Engineer: The target is a MarR family transcriptional regulator from Escherichia: MISKAWNVKLNSPIQKLVLMALAEKADNKGRVHDASRKEVAAMCELPVHTVHDAFAALMDKGFVCRLDAFSDVYVVMLPEG

The starting antibody Fv, numbered sequentially along each chain, is: VH: EVQLEQSGAELMKPGASVKISCKATGYTSDFDIAEWIKQRPGHSLEWIGEIDLEDSDTYYNEKVKGKVTFTADASSNTAYMQLSSLTSEDSAVYYCARHIDTNTYWGQGTTLTVSS VL: DIELTQSPATLSVTPGDSVSLSCRASQSVLDALHWYQQKSHESPRLLIKYATQLESGIPSRFSGSGSGTDFTLSINSVETEDFGVYFCQQIAQQTYTFGGGTKLDIK

Modelled complex:
Amino acid sequence: MISKAWNVKLNSPIQKLVLMALAEKADNKGRVHDASRKEVAAMCELPVHTVHDAFAALMDKGFVCRLDAFSDVYVVMLPEG
Amino acid sequence: EVQLEQSGAELMKPGASVKISCKATGYTSDFDIAEWIKQRPGHSLEWIGEIDLEDSDTYYNEKVKGKVTFTADASSNTAYMQLSSLTSEDSAVYYCARHIDTNTYWGQGTTLTVSS
Amino acid sequence: DIELTQSPATLSVTPGDSVSLSCRASQSVLDALHWYQQKSHESPRLLIKYATQLESGIPSRFSGSGSGTDFTLSINSVETEDFGVYFCQQIAQQTYTFGGGTKLDIK
Repeated sequence: MISKAWNVKLNSPIQKLVLMALAEKADNKGRVHDASRKEVAAMCELPVHTVHDAFAALMDKGFVCRLDAFSDVYVVMLPEG
Repeated sequence: EVQLEQSGAELMKPGASVKISCKATGYTSDFDIAEWIKQRPGHSLEWIGEIDLEDSDTYYNEKVKGKVTFTADASSNTAYMQLSSLTSEDSAVYYCARHIDTNTYWGQGTTLTVSS
Repeated sequence: DIELTQSPATLSVTPGDSVSLSCRASQSVLDALHWYQQKSHESPRLLIKYATQLESGIPSRFSGSGSGTDFTLSINSVETEDFGVYFCQQIAQQTYTFGGGTKLDIK
């Protein structure tokens, strides 16, 4: 999970850092069971709204999605390439 | 459409306290942070701090420690900033900026004049 | 706090000129830098977020570049409505900070 995340081109160091934090928290199926914006912000040493923006951008780009519509469980979606 | 409205101009005496409001309408979001910014005439913008409207978590610029208190009323989407022990150094325009989801909206500003 | 130094302090131009405004941070702010325009008696208006992203509704003659400590706001072919003061803001680290501003005067 971590190795694949390093290879993702985002053109944003902030988005990369947030993706790496999520990849670190992910289980062997890519699921992040505690993706609180405040916890990710603490891991990245970034303000919460900055992390919120990055999270939204990662979701728009398809690298992160919710497990279901009302879940706080997220899935990190990394391409093989 | 999101609209912000700040409370009106205030004329205060030294030593008093004042509470400035910032109400947002026209949105539905789980993410809303109110930021407060001070601008004295002829000076740049100074970030005072912020309050998360969902849980009232706050962050204050160290320079305003003990001067300001942030509160929020989530049911009315209104953020408040109280300034205490007013001095002439507090005379400024105070802006509210709301970061709602991924967009930032600015209020019209509230002019505070502190004179003896 | 992270200091932002803007230069020049004032810039006088003729409409149609192209200009570049500088913002330098005292330490890296990654790409977490915003640019604002403020006209007389108005609230600041967000132009560029995260160094390079043009805000919706902002004319394409505005652009941003840079990362780390050195950032530039460029205005291609300045128009008369562009006069005012331009501020940079870092949002990499709370307390957030603003630069001192660059006043753009239109002749």

Analyst: All structures and binding outcomes here come from computation, and none is measured.

Engineer: What does VL Q94W do in the first trial?

Analyst: It is predicted to be deleterious. Glutamine and tryptophan at this CDR-L3 position both rest against target P47, so the larger ring finds no new partner, while VH D101 loses its hydrogen bond to target H52. The starting design remains the parent sequence.

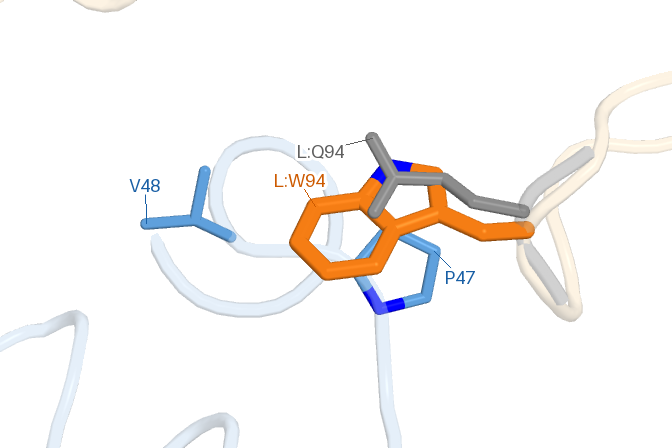
VL Q94W is shown with target P47 and V48, with the old side chain gray, the new one orange and target residues blue. Here and below, any dashes link polar atoms that lie close in one sampled model; a bond that most other predictions lack is treated as absent in the text.

Engineer: What about VL D31F, in CDR-L1?

Analyst: That substitution is predicted to be strongly deleterious. The aspartate hydrogen-bonds to target S12 and lies against P13, whereas the phenylalanine cannot be placed reliably. Its ring cannot supply that bond, which suggests this edge of the site suits a polar side chain.

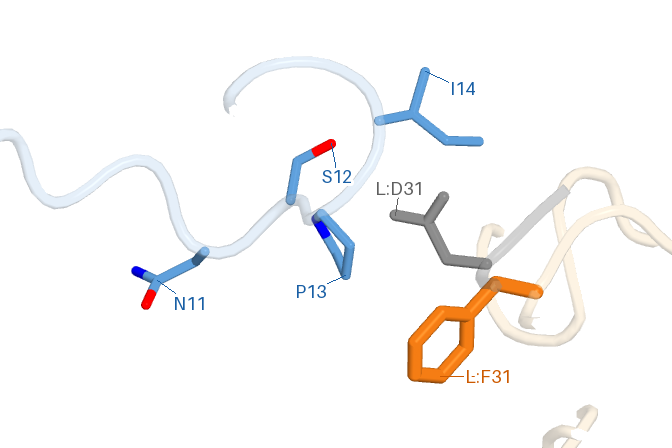
VL D31F is shown with target N11, S12, P13 and I14.

Engineer: How does VL A92F fare in CDR-L3?

Analyst: It is predicted to be beneficial and enters the parent sequence. Alanine only grazes target E45, L46 and P47, and phenylalanine touches I14, P47 and T50 just as lightly. The gain may instead come from a shift in the pose: VH E35 now hydrogen-bonds to target H49, and VH F31 trades target H49 for R37, although hydrogen bonds to target H52 and D53 are lost.

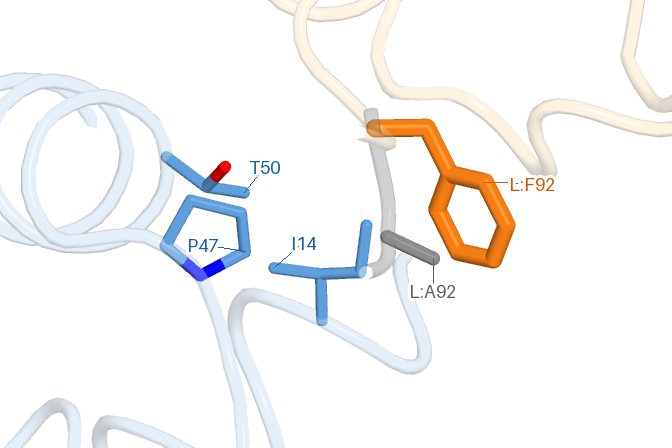
VL A92F is shown with target I14, P47 and T50.

Engineer: And VL Q94V on that parent sequence?

Analyst: Valine is predicted to be deleterious. It keeps glutamine's contact with target P47, but the binder moves and gives up the new contacts of VH E35 with target H49 and VH F31 with target R37. Both hydrophobic replacements reach the proline, so that contact alone seems insufficient.

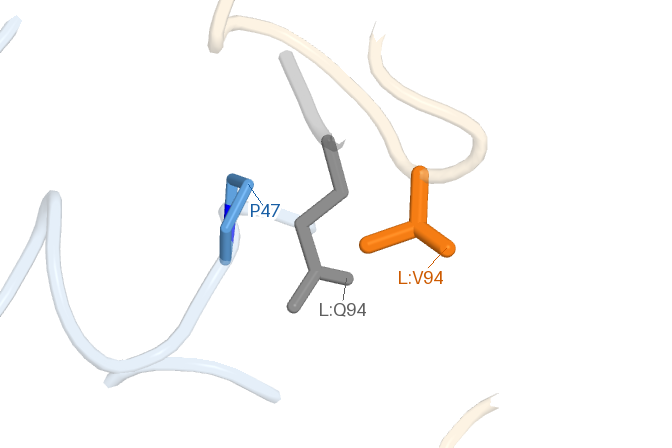
VL Q94V is shown beside target P47.

Engineer: What happens with VH E54Q, in CDR-H2?

Analyst: Removing this charge is predicted to be deleterious. Neither side chain holds a lasting target contact, so there is no direct explanation. As the pose changes, VL Y50 gains a hydrogen bond to target D53, while VH E35 lets go of target H49.

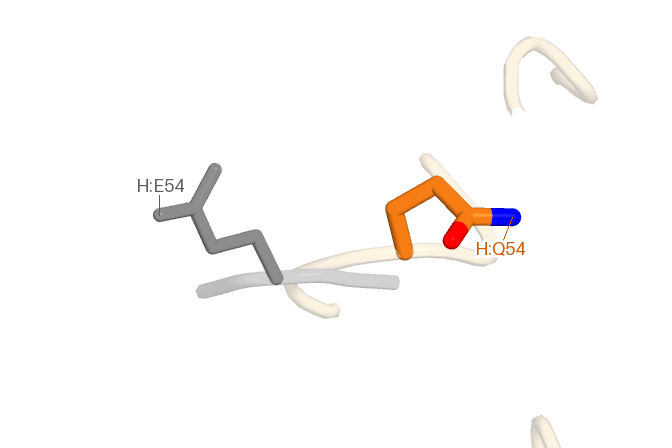
VH E54Q is shown with no target residue near enough to draw.

Engineer: Suppose VH D52K, VL D31E and VL F92Y come together.

Analyst: The combination is predicted to be neutral, so the parent sequence stands. In CDR-H2, lysine replaces a salt bridge to target K38 with a faint touch on V48. VL E31 keeps the hydrogen bond to target S12 and adds one to the I14 backbone, and VL Y92 settles against target L46. These gains may offset the lost charge pair, but the effects are not separated.

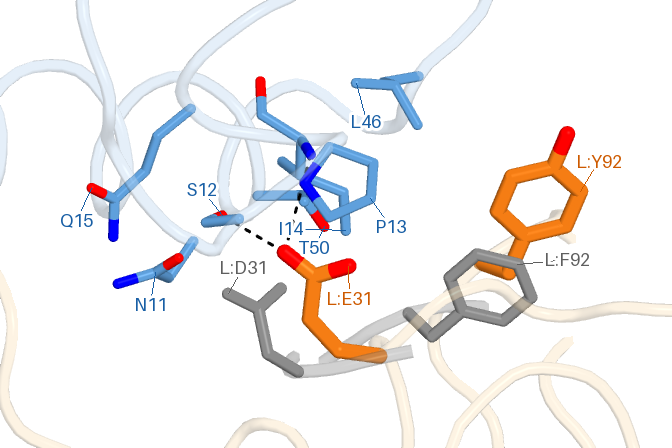
VL D31E and VL F92Y are shown with target residues including S12, I14 and L46.

Engineer: What about VH D101E with VL D31S and VL H34F?

Analyst: Together they are predicted to be deleterious. In CDR-H3, VH D101 forms salt bridges with target R37 and R66 and hydrogen-bonds to Y74, while the longer glutamate retains only a backbone hydrogen bond to target H52. In CDR-L1, serine loses the bond to target S12, and phenylalanine loses histidine's bond to target D53. Any of these polar losses could contribute.

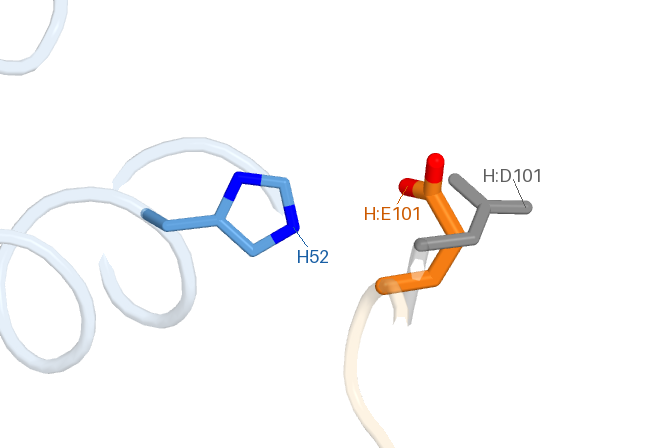
VH D101E is shown with target H52, with the old binder laid onto the new pose.

Engineer: How does VL I91V compare with the parent sequence?

Analyst: It is predicted to be deleterious. Isoleucine in CDR-L3 lies against target H49 and T50. Valine, one carbon smaller, keeps the H49 contact and the backbone hydrogen bond to T50 but no longer packs against T50. VH T102 also leaves target F55, so looser packing is a plausible cause in this background.

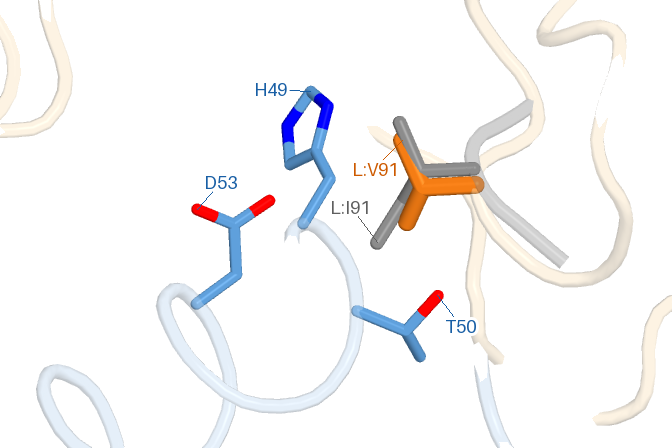
VL I91V is shown with target H49, T50 and D53.

Engineer: And VH D32E, in CDR-H1?

Analyst: The longer acid is predicted to be deleterious. Neither residue engages the target consistently, and the contacts leave the result unexplained.

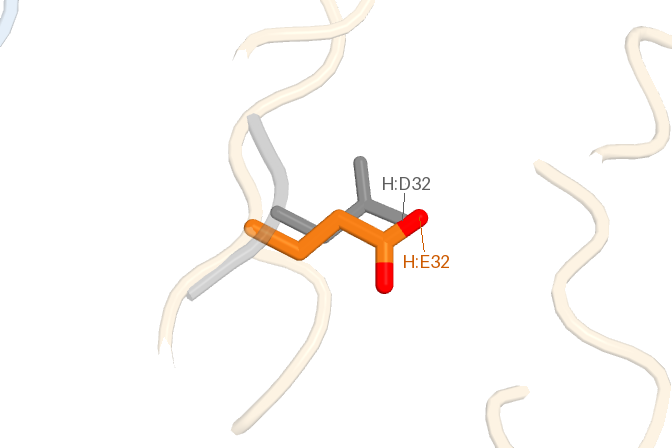
VH D32E is shown with no target residue within drawing distance.

Engineer: What comes of combining VH E54Q, VL I91V and VL Y96L?

Analyst: This set is predicted to be beneficial, and all three join the parent sequence. VH Q54 still has no stable partner, and VL V91 again loses its packing against target T50. In CDR-L3, leucine only brushes target P47 and H49, where tyrosine sits firmly. The pose shifts, letting VL Y50 meet target T50 and hydrogen-bond to D53. The first two substitutions are each unfavorable alone, which points to the leucine or to an interplay among the three.

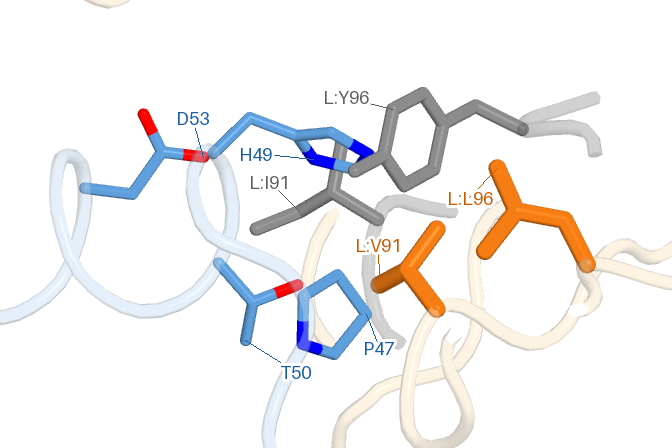
VL I91V and VL Y96L are shown with target P47, H49, T50 and D53.

Engineer: What does VH T102M do in CDR-H3?

Analyst: Methionine is predicted to be deleterious. Threonine skims target H52, D53 and A56, while methionine makes fuller contact with A56. VL K49 gains a salt bridge to target D53, but VH E35 loses its hydrogen bond to target H49. These mixed changes offer no clear cause.

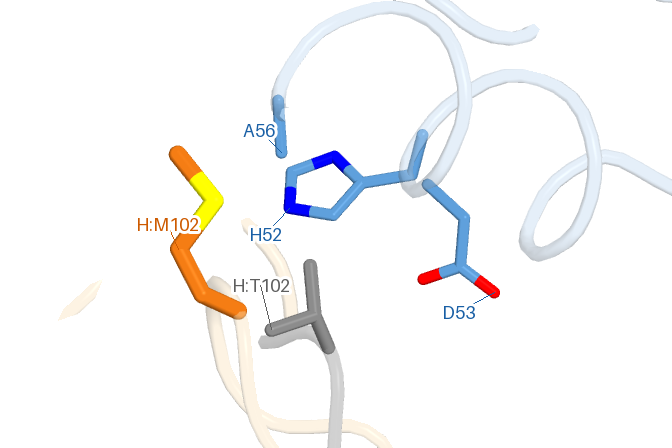
VH T102M is shown with target H52, D53 and A56.

Engineer: How about VH F31L, in CDR-H1?

Analyst: It is predicted to be neutral, and phenylalanine stays. The ring covers target V48, H49 and H52, whereas leucine, in a shifted pose, meets R37, H52 and A56. VH D30 gains a salt bridge to target R66 as VH D52 loses one to target K38, which looks like an even exchange.

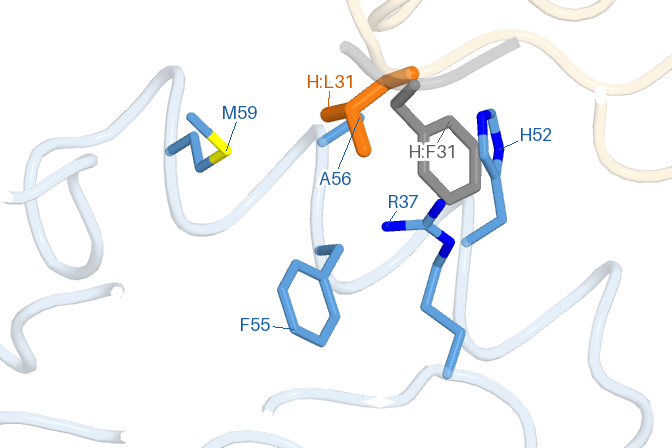
VH F31L is shown with target R37, H52, F55, A56 and M59, with the old binder laid onto the new pose.

Engineer: What does VH D32E do on the current parent sequence?

Analyst: Here it is predicted to be beneficial, and it is carried forward. Aspartate has no regular partner and glutamate scarcely reaches target H52, but the binder resettles. VH F31 leaves target V48 and H49 and gains F55, while VH D30 pairs with target R66 and rests against F70. The benefit probably comes through these neighbors, and the opposite result earlier suggests it depends on the intervening substitutions.

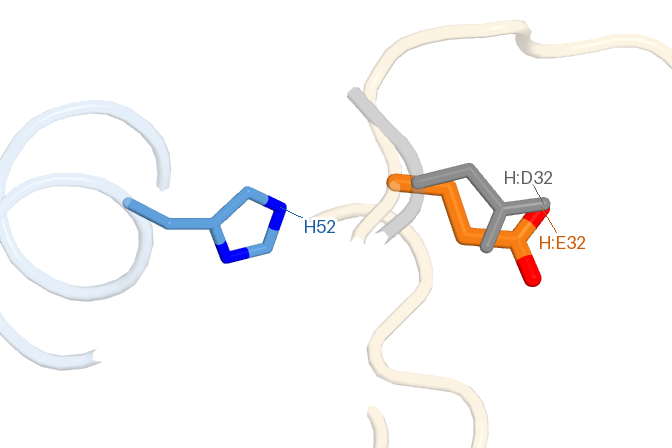
VH D32E is shown with target H52, with the old binder laid onto the new pose.

Engineer: And VH F31I, VH Q54K and VH Y59R together?

Analyst: They are predicted to be strongly deleterious. VH F31 now spans target H52, F55, A56, M59 and Y74, but isoleucine reaches only R37 and H52. In CDR-H2, VH Q54 hydrogen-bonds to target R37, D72 and Y74, and VH Y59 leans on target V48. Neither of their replacements keeps a stable contact. Lost packing, lost hydrogen bonds and positive charge near target R37 may all contribute.

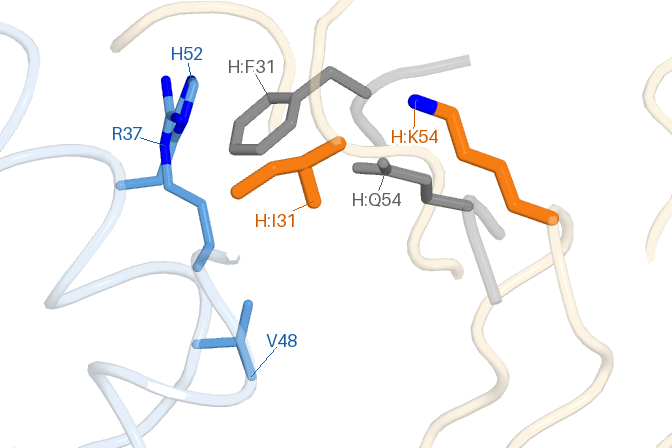
VH F31I and VH Q54K are shown with target R37, V48 and H52, with the old binder laid onto the new pose.

Engineer: What if VL L96Y restores the tyrosine?

Analyst: The reversal is predicted to be strongly deleterious. Both residues now lie against target P47 and H49, and tyrosine even adds a hydrogen bond to H49. However, the binder shifts, taking VH F31 off target F55 and A56, and VH D30 off target F70. This isolates leucine's value in the present parent sequence, perhaps because its smaller size permits those CDR-H1 contacts.

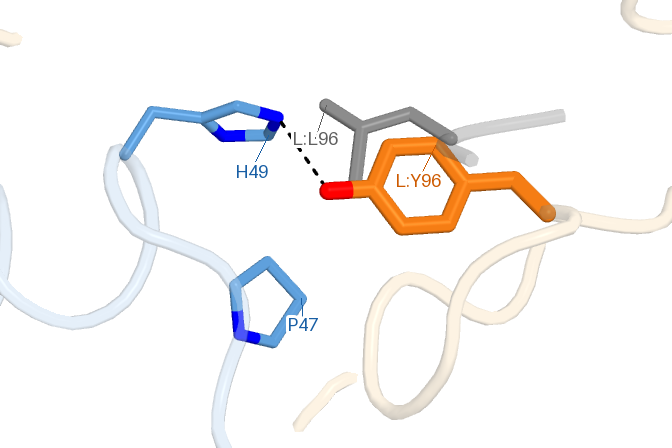
VL L96Y is shown with target P47 and H49.

Engineer: How does VL Y50V fare in CDR-L2?

Analyst: It is predicted to be deleterious. Tyrosine contacts target T50 and D53 and hydrogen-bonds to the latter. Valine, shorter and without a hydroxyl, keeps only the packing against D53. In the altered pose, VH D30 also loses its salt bridge to target R66 and approaches target D72, where like charges probably repel.

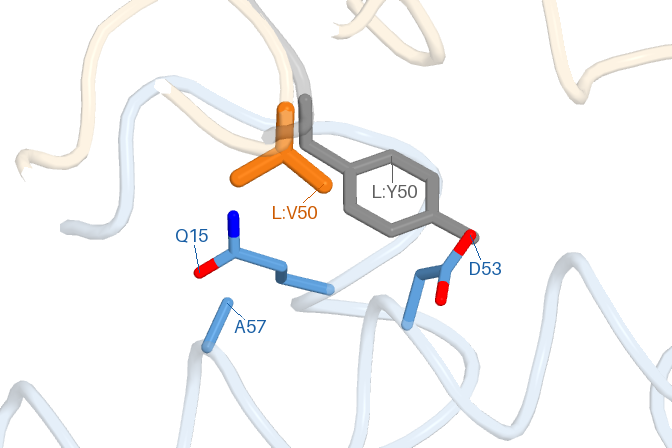
VL Y50V is shown with target Q15, D53 and A57, with the old binder laid onto the new pose.

Engineer: What about VL L96Q?

Analyst: Glutamine is predicted to be strongly deleterious. It exchanges leucine's packing against target P47 and H49 for a hydrogen bond to H49, and CDR-H1 loses contacts with target F55, R66 and F70. Tyrosine and glutamine both make that bond and both fare poorly, so this pose seems to prefer a compact, nonpolar side chain.

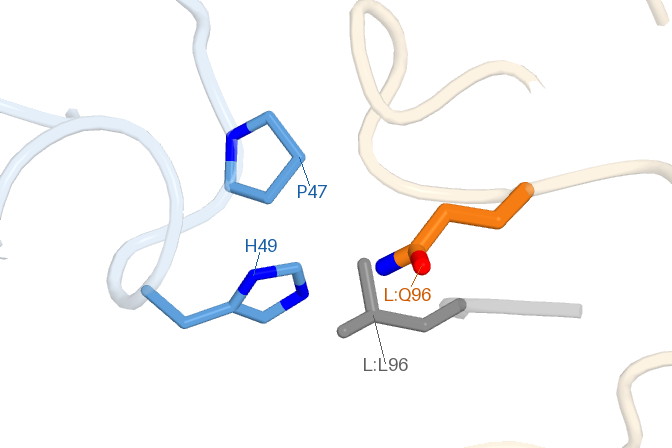
VL L96Q is shown with target P47 and H49.

Engineer: And VL T95P, in CDR-L3?

Analyst: Proline is predicted to be beneficial and joins the parent sequence. Neither residue stays in contact with the target, so the contacts give no explanation. Proline restricts the backbone and might steady the loop between VL Q94 and VL L96, which both meet target P47.

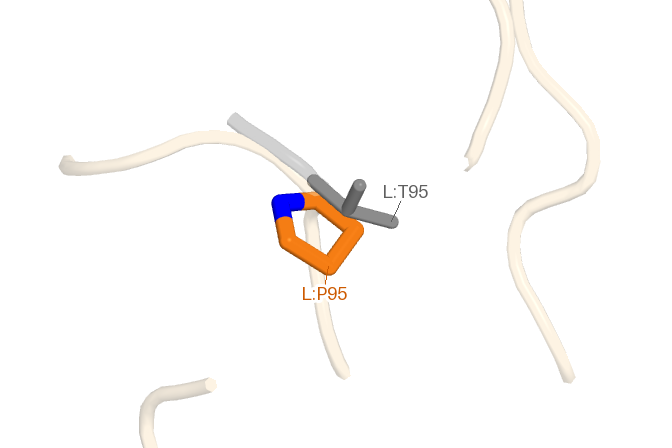
VL T95P is shown with no target residue near enough to draw.

Engineer: Which design is best overall?

Analyst: It carries VH D32E and VH E54Q with VL I91V, VL A92F, VL T95P and VL Y96L. It is predicted to be far better than the start, and its interface is modelled with confidence.

Its sequence is: VH: EVQLEQSGAELMKPGASVKISCKATGYTSDFEIAEWIKQRPGHSLEWIGEIDLQDSDTYYNEKVKGKVTFTADASSNTAYMQLSSLTSEDSAVYYCARHIDTNTYWGQGTTLTVSS VL: DIELTQSPATLSVTPGDSVSLSCRASQSVLDALHWYQQKSHESPRLLIKYATQLESGIPSRFSGSGSGTDFTLSINSVETEDFGVYFCQQVFQQPLTFGGGTKLDIK

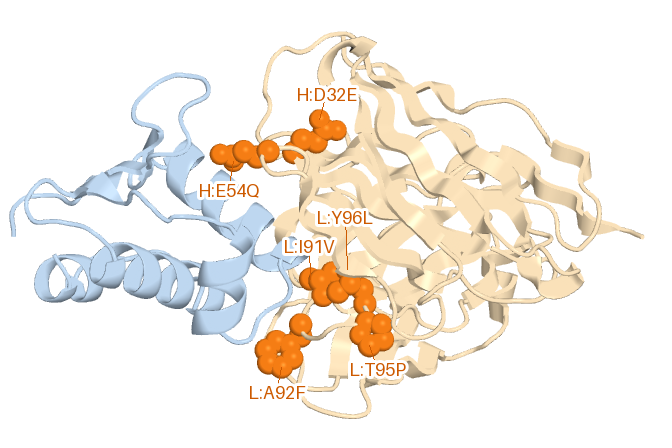
The final complex is shown with the target pale blue, the binder pale orange and side chains that differ from the start as orange spheres.

Engineer: What does this target want from a binder?

Analyst: The predictions favor hydrophobic packing bordered by acidic and polar groups. An aromatic ring at VH 31 covers target H52, F55, A56, M59 and Y74, although leucine is tolerated in an earlier background. Acids meet the target's arginines: VH D30 pairs with target R66, and VH D52 and VH D55 with target R37. Glutamine at VH 54 links target R37, D72 and Y74.

Target H49 is surrounded by VH I33, VH E50, VH H99, VL V91 and VL L96, and the predictions strongly prefer leucine to tyrosine or glutamine at that last position. They also favor tyrosine at VL 50 for target D53, phenylalanine at VL 92 beside target L46, and glutamine at VL 94 against target P47. VH E32 and VL P95 appear to help indirectly.

They disfavor phenylalanine at VL 31, tryptophan or valine at VL 94, valine at VL 50 and methionine at VH 102, as well as basic residues at VH 54 and VH 59 combined with loss of the VH 31 ring. These preferences can depend on the parent sequence, so a new contact needs weighing against what the rest of the interface gains or loses.